# Mutating an antibody Fv against the anti-adapter protein IraM

The starting design was an antibody Fv lying across several strands of IraM, an anti-adapter protein from Enterobacteriaceae. All structures and binding outcomes here were computed, not measured.

Target: MTWKIIDSLASPDTGTYFSIAQTSKNLKLILWCKGDYFLRQGNAFLTGELGLFVDGKLRNISVIHASPYNAKLWQNLLKKTDCPGNTRDFVTPCPKDKKCRFALCPFGLKPYQPKSSEPPCTPTALRFSPPQP

Starting design: VH: QVQLVQSGAEVKKPGASVKVSCKASGYTFTNHSIHWVRQAPGQGLEWMGYILSASGYTKYAQNFQDRVTMTRDTSISTAYMELSRLRSDDTAVYYCARLQGFPLIDPLFAYWGQGTTVTVSS VL: DIVMSQSPSSLSASVGDRVTITCKSSQSLVSSFSGSNYLAWYQQKPGKSPKLLIYWASYLESGVPDRFSGSGSGTDFTLTISSLQPEDFATYYCQQYYSGYTFGQGTKLEIK

Predicted complex (target, then binder):
Amino acid sequence: MTWKIIDSLASPDTGTYFSIAQTSKNLKLILWCKGDYFLRQGNAFLTGELGLFVDGKLRNISVIHASPYNAKLWQNLLKKTDCPGNTRDFVTPCPKDKKCRFALCPFGLKPYQPKSSEPPCTPTALRFSPPQP
Amino acid sequence: QVQLVQSGAEVKKPGASVKVSCKASGYTFTNHSIHWVRQAPGQGLEWMGYILSASGYTKYAQNFQDRVTMTRDTSISTAYMELSRLRSDDTAVYYCARLQGFPLIDPLFAYWGQGTTVTVSS
Amino acid sequence: DIVMSQSPSSLSASVGDRVTITCKSSQSLVSSFSGSNYLAWYQQKPGKSPKLLIYWASYLESGVPDRFSGSGSGTDFTLTISSLQPEDFATYYCQQYYSGYTFGQGTKLEIK
């Protein structure tokens, strides 16, 4: 099934992101993802049980959570993710630079920076027990 | 078109084993897992487990953990389910099935094999 | 494993009737992050493989008539057929996909 990305929000504090994905006409999901591939507006992907395929290739995208779109949830995520790129406020130098967990900036504002393998502290609002298949 | 084609019906005695095959076509076999679901006559659906076609990783339902083995052969796009130490209450139709896509995104059994009747008679 | 229990095990109804089938899970199927429920409903006609009706507890699959609806949250879920048709004679299953996959034991719907 083909899904299209409508919008995305980067979370620099966690190095994770949220995307609105839509299939056909009738279903939108909020995806919570991590990995080296940032899904952004205009991307399309196919699903397989191993993960997400963009341009025919399996991409390094871990899906942490997925659920039907909820506008209140999306607005809360916008407020809490606090990446300037989410609101197109492309200030240089990036005010999140020192605390950003992304090795590759989702918005192309910084060169690649290898990151520690230690997990970051997750904000309380982003902590939960995700469903497992 | 996605197709799952299963091996033919089997008649077994108690204590024997059965191995059901499921040949997949119409998609890249290694991009998905194959799930196994059985249905005893007049009874409900019972999920048995799955195998990831690429890695061979398996997860079994607890009720089958000690008797079921799932394997696959990626060169012929075929998955196998073997159930050992058969009992009369293992008489059922055995289905292979595939999810539509990724478990968290499109988590639906959209594609089913035709079923394989296994009869365990005393 | 999460246990799914359906009620009733069977029922008889006439064409045009409103039919309600319930499903209970041994654990909550709700995401604390989104409030969404990981519950699906399937229809199975004799001699055929199951067909998806509803997912995410209340979302209707494409091509499914709008007389079918799903409701509920947490541990208690309901499938409703608002005006029963002759082709709705079947067995109905709920299925959780929160942790693994388990089906309810089924509800056989017989049309008088």

HC and LC mark the binder's heavy and light chains, each numbered sequentially. In CDR-H3, HC I105 sat in a hydrophobic patch around target W3, L31 and F45, while CDR-H1 held target E49. LC F33 occupied another patch around target F18, L73 and F128, and CDR-L3 followed the target's proline-rich tail.

## 1. HC N31S and LC Y98R

HC N31 made backbone hydrogen bonds with target E49 and L50 and touched F53. LC Y98 rested on target P131 and bonded through its backbone to Q132. The pair was predicted to weaken binding. No reliable pose emerged, so neither mutation could be singled out.

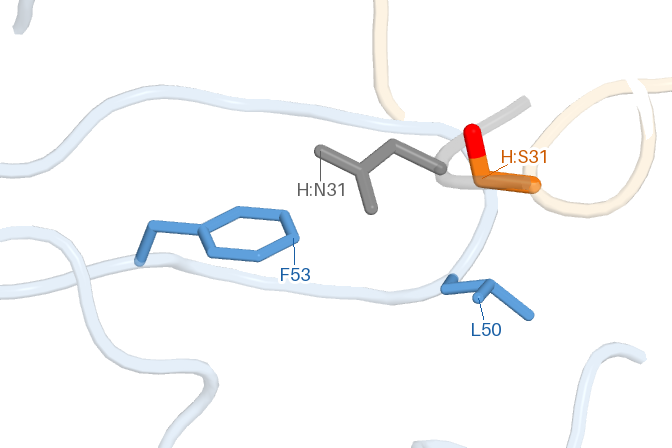
HC N31S beside target L50 and F53, with the old side chain gray, the new one orange and target residues blue. Here and below, any dashes link polar atoms that lie close in one sampled model; the text goes by what most predictions agree on, which may be fewer bonds.

## 2. LC Y101E

LC Y101, in CDR-L3, lay against target P133. Glutamate was expected to reduce affinity sharply. The pose became uncertain, but a charged group is probably a poor substitute for an aromatic ring against proline.

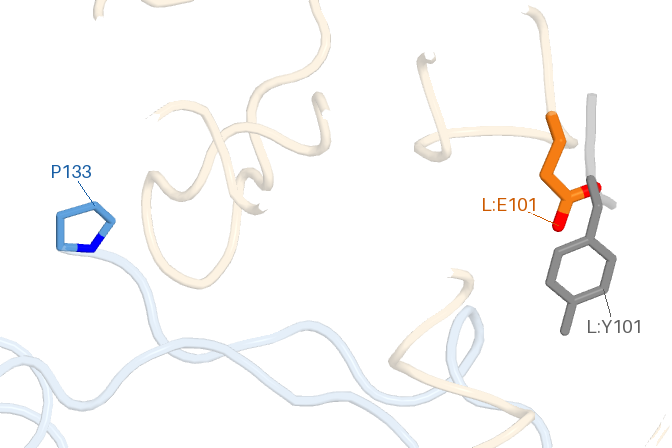
LC Y101E beside target P133.

## 3. HC A110V

HC A110, in CDR-H3, had no consistent target contact. Predicted binding was essentially unchanged. Valine found no partner either, and the starting design remained the best so far.

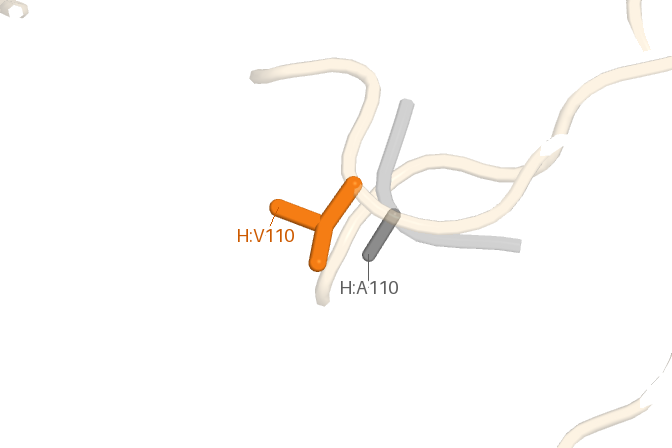
HC A110V, with no target residue close enough to draw.

## 4. HC F102Q and LC A57V

HC F102, in CDR-H3, touched target T47, G48, E49, G51 and V63, while LC A57, in CDR-L2, had no steady contact. The modelled interface improved greatly, and both mutations were carried forward.

HC Q102 settled against target T47, L52 and V63, and LC V57 stayed off the target. Flexible, polar glutamine may suit this partly polar surface better than a bulky ring, or valine may support its own loop. Their effects were never separated.

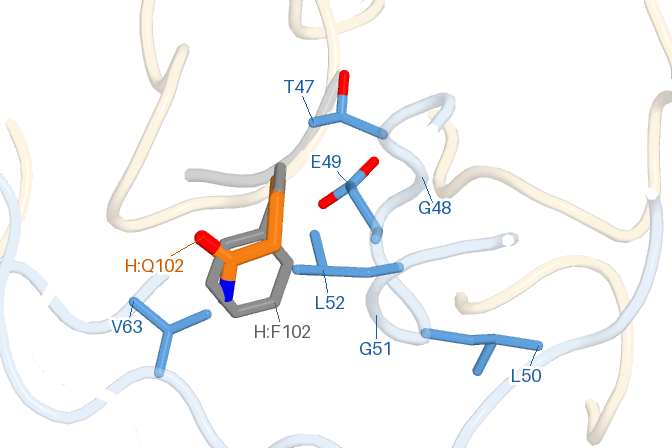
HC F102Q among target residues including T47, E49, L52 and V63.

## 5. LC S34V and LC Y98M

LC S34, in CDR-L1, hydrogen-bonded to target S67, and LC Y98 now only grazed target F128, S129 and P131. This mutant was predicted to destabilize the complex severely and gave no dependable pose. Valine lacks serine's hydroxyl, though losing the tyrosine ring could also have mattered.

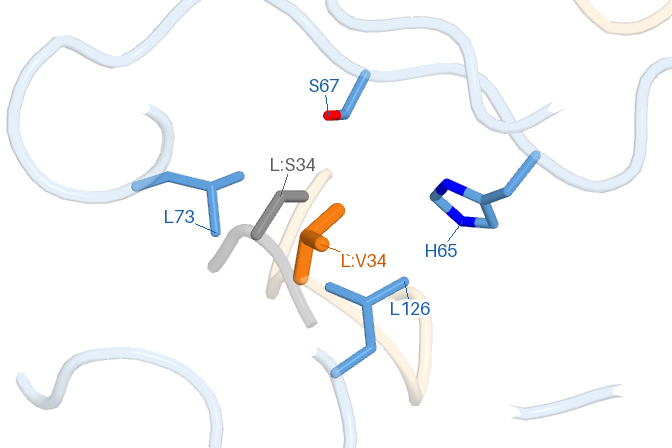
LC S34V near target H65, S67, L73 and L126.

## 6. HC N31Y and LC S31D

HC N31 bonded to the backbone of target E49 and touched F53, while LC S31 hydrogen-bonded to target H65. Expected affinity hardly moved, and neither mutation was kept.

Both replacements preserved those interactions. Elsewhere, CDR-H3 gained contacts with target M1 and W3 while LC F33 lost target F18, W32 and L77, changes that may have cancelled out.

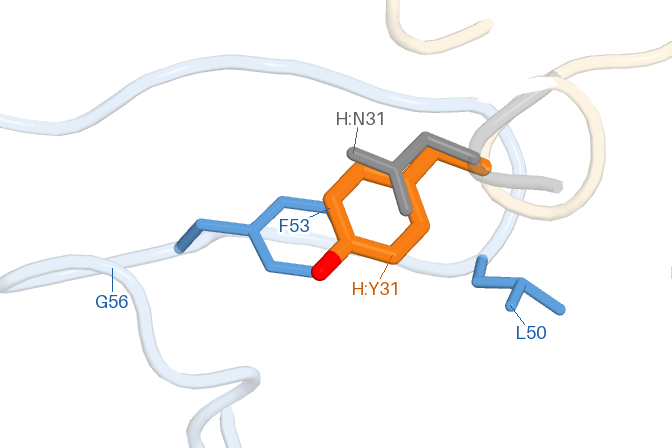
HC N31Y near target L50, F53 and G56.

## 7. HC D106N

HC D106, in CDR-H3, hydrogen-bonded to target T47. Asparagine was predicted to diminish binding greatly, and the binder could not be placed with confidence. The two side chains are similar in size, which points to charge or hydrogen-bonding pattern as the cause.

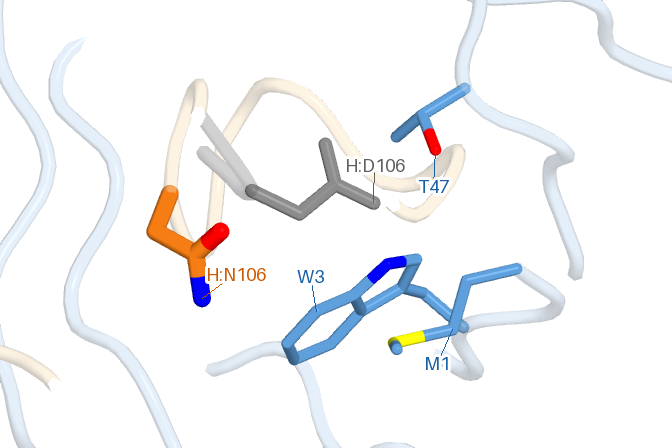
HC D106N laid onto the earlier design's pose, with target M1, W3 and T47.

## 8. HC Y57K

HC Y57, in CDR-H2, made no lasting target contact. Lysine was predicted to strengthen binding, giving a new best design so far.

HC K57 had no steady partner either, but HC L104 gained contact with target P133, and HC I105 with target L29. The benefit may have been indirect; the contacts did not reveal how it arose.

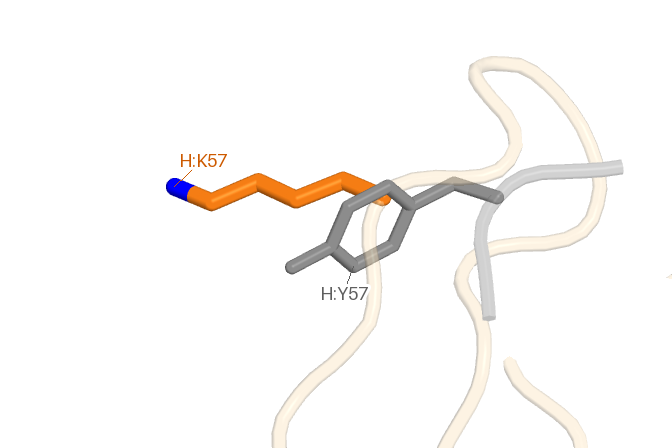
HC Y57K, with no target residue close enough to draw.

## 9. HC N31Y and LC F33V

HC N31 contacted target E49, L50 and F53. LC F33, in CDR-L1, nestled among target F18, W32, H65, L73, L77 and F128. The modelled interface deteriorated badly.

LC V33 reached only target H65 and F128, HC Y31 lost the backbone bond to target L50, and packing loosened elsewhere. Valine was probably too small for the pocket. HC N31Y had been tolerated in mutant 6, making LC F33V the likelier cause, although it was never tested alone.

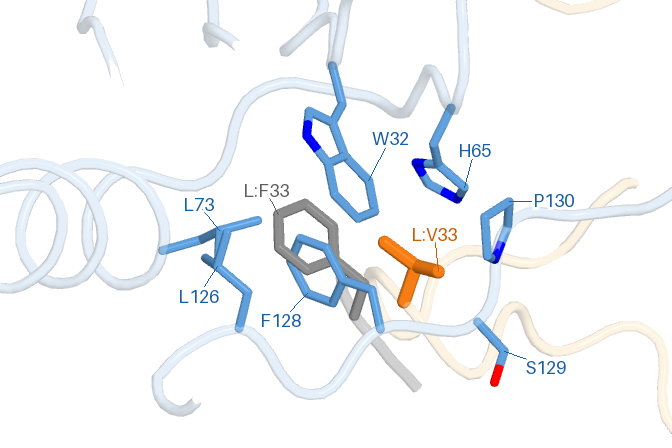
LC F33V among target residues including W32, H65, L73 and F128.

## 10. HC I105L

HC I105 fitted against target W3, L29, L31, F45, T47, L52 and V63. Leucine was expected to reduce affinity. It kept most of those neighbors, trading target T47 for A66. Both residues are hydrophobic, so the patch seemed to prefer the shape of isoleucine, which branches nearer the backbone.

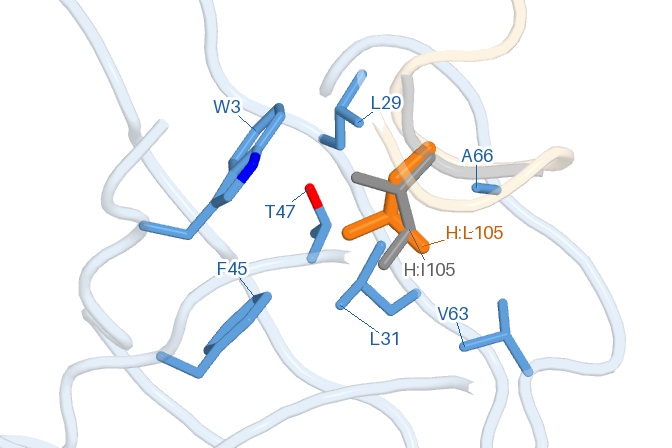
HC I105L among target residues including W3, L31, F45, T47 and A66.

## 11. HC D106N

With HC K57 in place, HC D106 hydrogen-bonded to target W3 and T47 and touched M1. The mutation was predicted to weaken binding drastically. Asparagine held no consistent contact, plausibly because it swaps one of aspartate's hydrogen-bond-accepting oxygens for a donor.

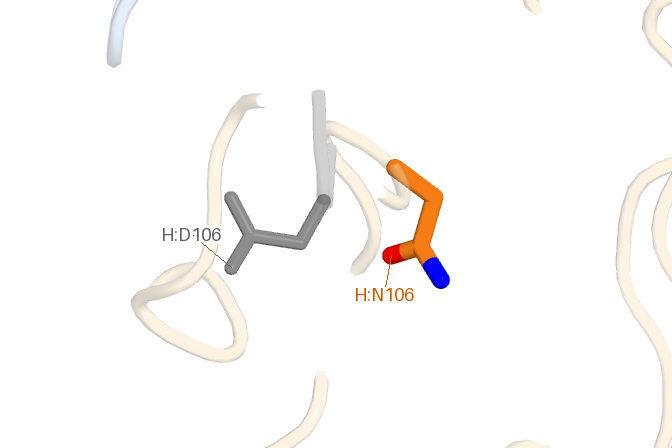
HC D106N, with the old binder laid onto the new pose and no target residue close enough to draw.

## 12. HC A110V

HC A110 still lacked a steady partner on the target. With valine, the modelled interface was about as good as before. It too made no regular contact and was not kept.

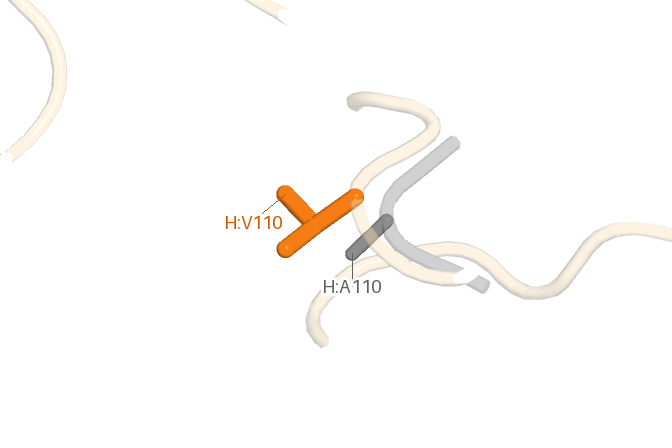
HC A110V, with no target residue within drawing range.

## 13. LC Y101L

LC Y101 still leaned on target P133. Leucine was predicted to diminish binding. It only brushed the proline, HC L104 lost that contact too, and contacts with target L29 and L50 disappeared. Together with the glutamate result, this suggested that the proline favors a flat aromatic face, which hydrophobicity alone does not replace.

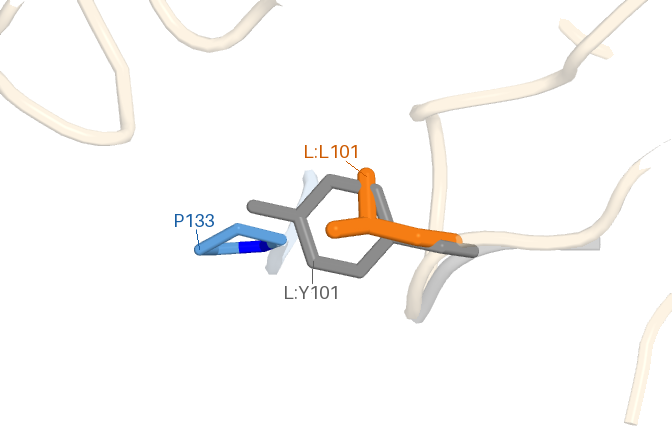
LC Y101L beside target P133.

## 14. LC F33N and LC S36Y

LC F33 filled its largely hydrophobic pocket, while nearby LC S36 skimmed target S67 and P68. Together the mutations were predicted to destabilize the complex greatly. No trustworthy pose resulted. Small, polar asparagine probably suited the pocket poorly, but crowding by the new tyrosine could not be excluded.

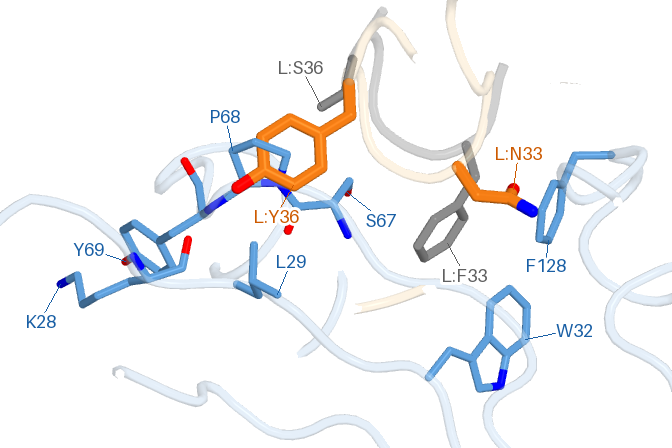
LC F33N and LC S36Y laid onto the earlier design's pose, near target W32, S67, P68 and F128.

## 15. HC S33G

HC S33, in CDR-H1, lay against target E49 and hydrogen-bonded to it through both backbone and side chain. Glycine was predicted to boost binding and joined the best design so far.

The backbone bond survived, and HC G101 formed a new backbone bond with target E49, although HC I105 lost target L29. Removing the side chain may have let the target loop settle closer to CDR-H3, repaying the lost hydroxyl bond.

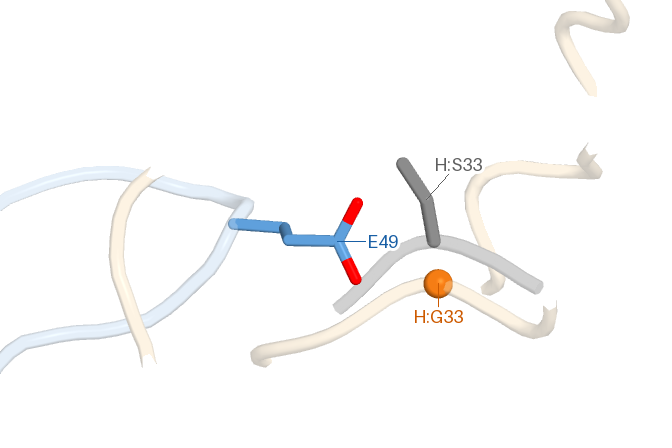
HC S33G beside target E49.

## 16. HC D106N

In the HC G33 background, HC D106 touched and hydrogen-bonded to target W3 and T47. The modelled interface deteriorated sharply with asparagine.

HC N106 kept only the bond to target T47. HC Q102 gained a backbone bond with target G48, but other CDR-H3 contacts with target M1, E49 and F45 were lost. The carboxylate probably helped position the whole loop.

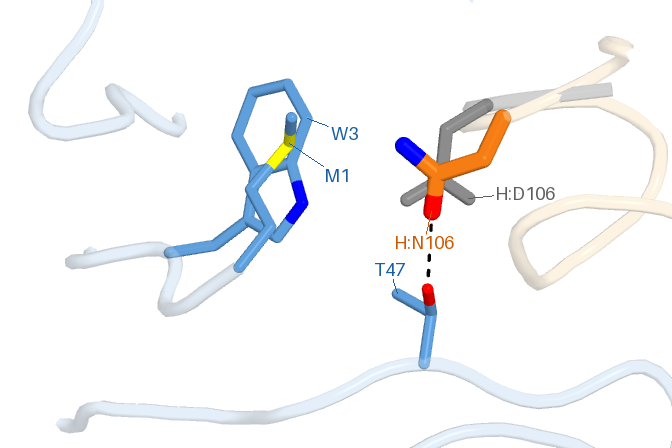
HC D106N near target M1, W3 and T47.

## 17. HC D106N and HC A110V

HC D106 bridged target W3 and T47, while HC A110 had no steady contact. The pair was expected to reduce affinity, though less severely than HC D106N alone.

Asparagine again kept only the bond to target T47, and CDR-H3 lost contacts with target F45, E49 and P133. HC V110 stayed off the target, so the contacts did not explain the milder penalty.

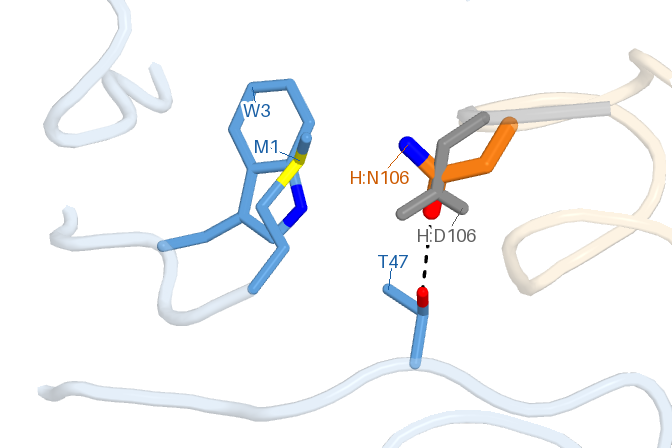
HC D106N in the double mutant, near target M1, W3 and T47.

## The final design and what IraM wants

Mutant 15 was the best overall, carrying HC S33G, HC Y57K, HC F102Q and LC A57V. It was predicted to bind far better than the starting design, with a confidently modelled interface.

Final design: VH: QVQLVQSGAEVKKPGASVKVSCKASGYTFTNHGIHWVRQAPGQGLEWMGYILSASGKTKYAQNFQDRVTMTRDTSISTAYMELSRLRSDDTAVYYCARLQGQPLIDPLFAYWGQGTTVTVSS VL: DIVMSQSPSSLSASVGDRVTITCKSSQSLVSSFSGSNYLAWYQQKPGKSPKLLIYWVSYLESGVPDRFSGSGSGTDFTLTISSLQPEDFATYYCQQYYSGYTFGQGTKLEIK

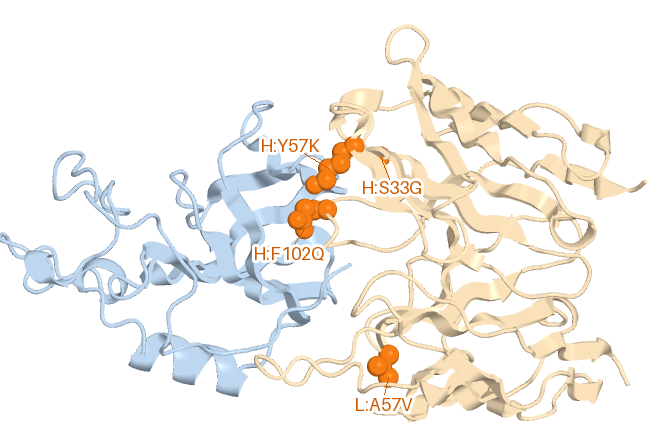
The final complex, with the target pale blue, the binder pale orange and side chains that differ from the start as orange spheres.

The predictions favored well-fitted hydrophobic anchors: isoleucine at HC 105 against target W3, L31 and F45, phenylalanine at LC 33 in the pocket around target W32 and L73, and tyrosine at LC 101 against target P133. They also consistently favored aspartate at HC 106, accepting hydrogen bonds from target W3 and T47.

Around target E49, the models preferred backbone hydrogen bonds and little bulk, with glycine at HC 33. Glutamine at HC 102 and valine at LC 57 were favored as a pair, and lysine at HC 57 helped without a steady contact.

The predictions argued against neutralizing HC D106, reshaping HC I105 or removing the ring of LC Y101. On the weaker evidence of double mutants, they also discouraged shrinking LC F33 or replacing LC S34 and LC Y98.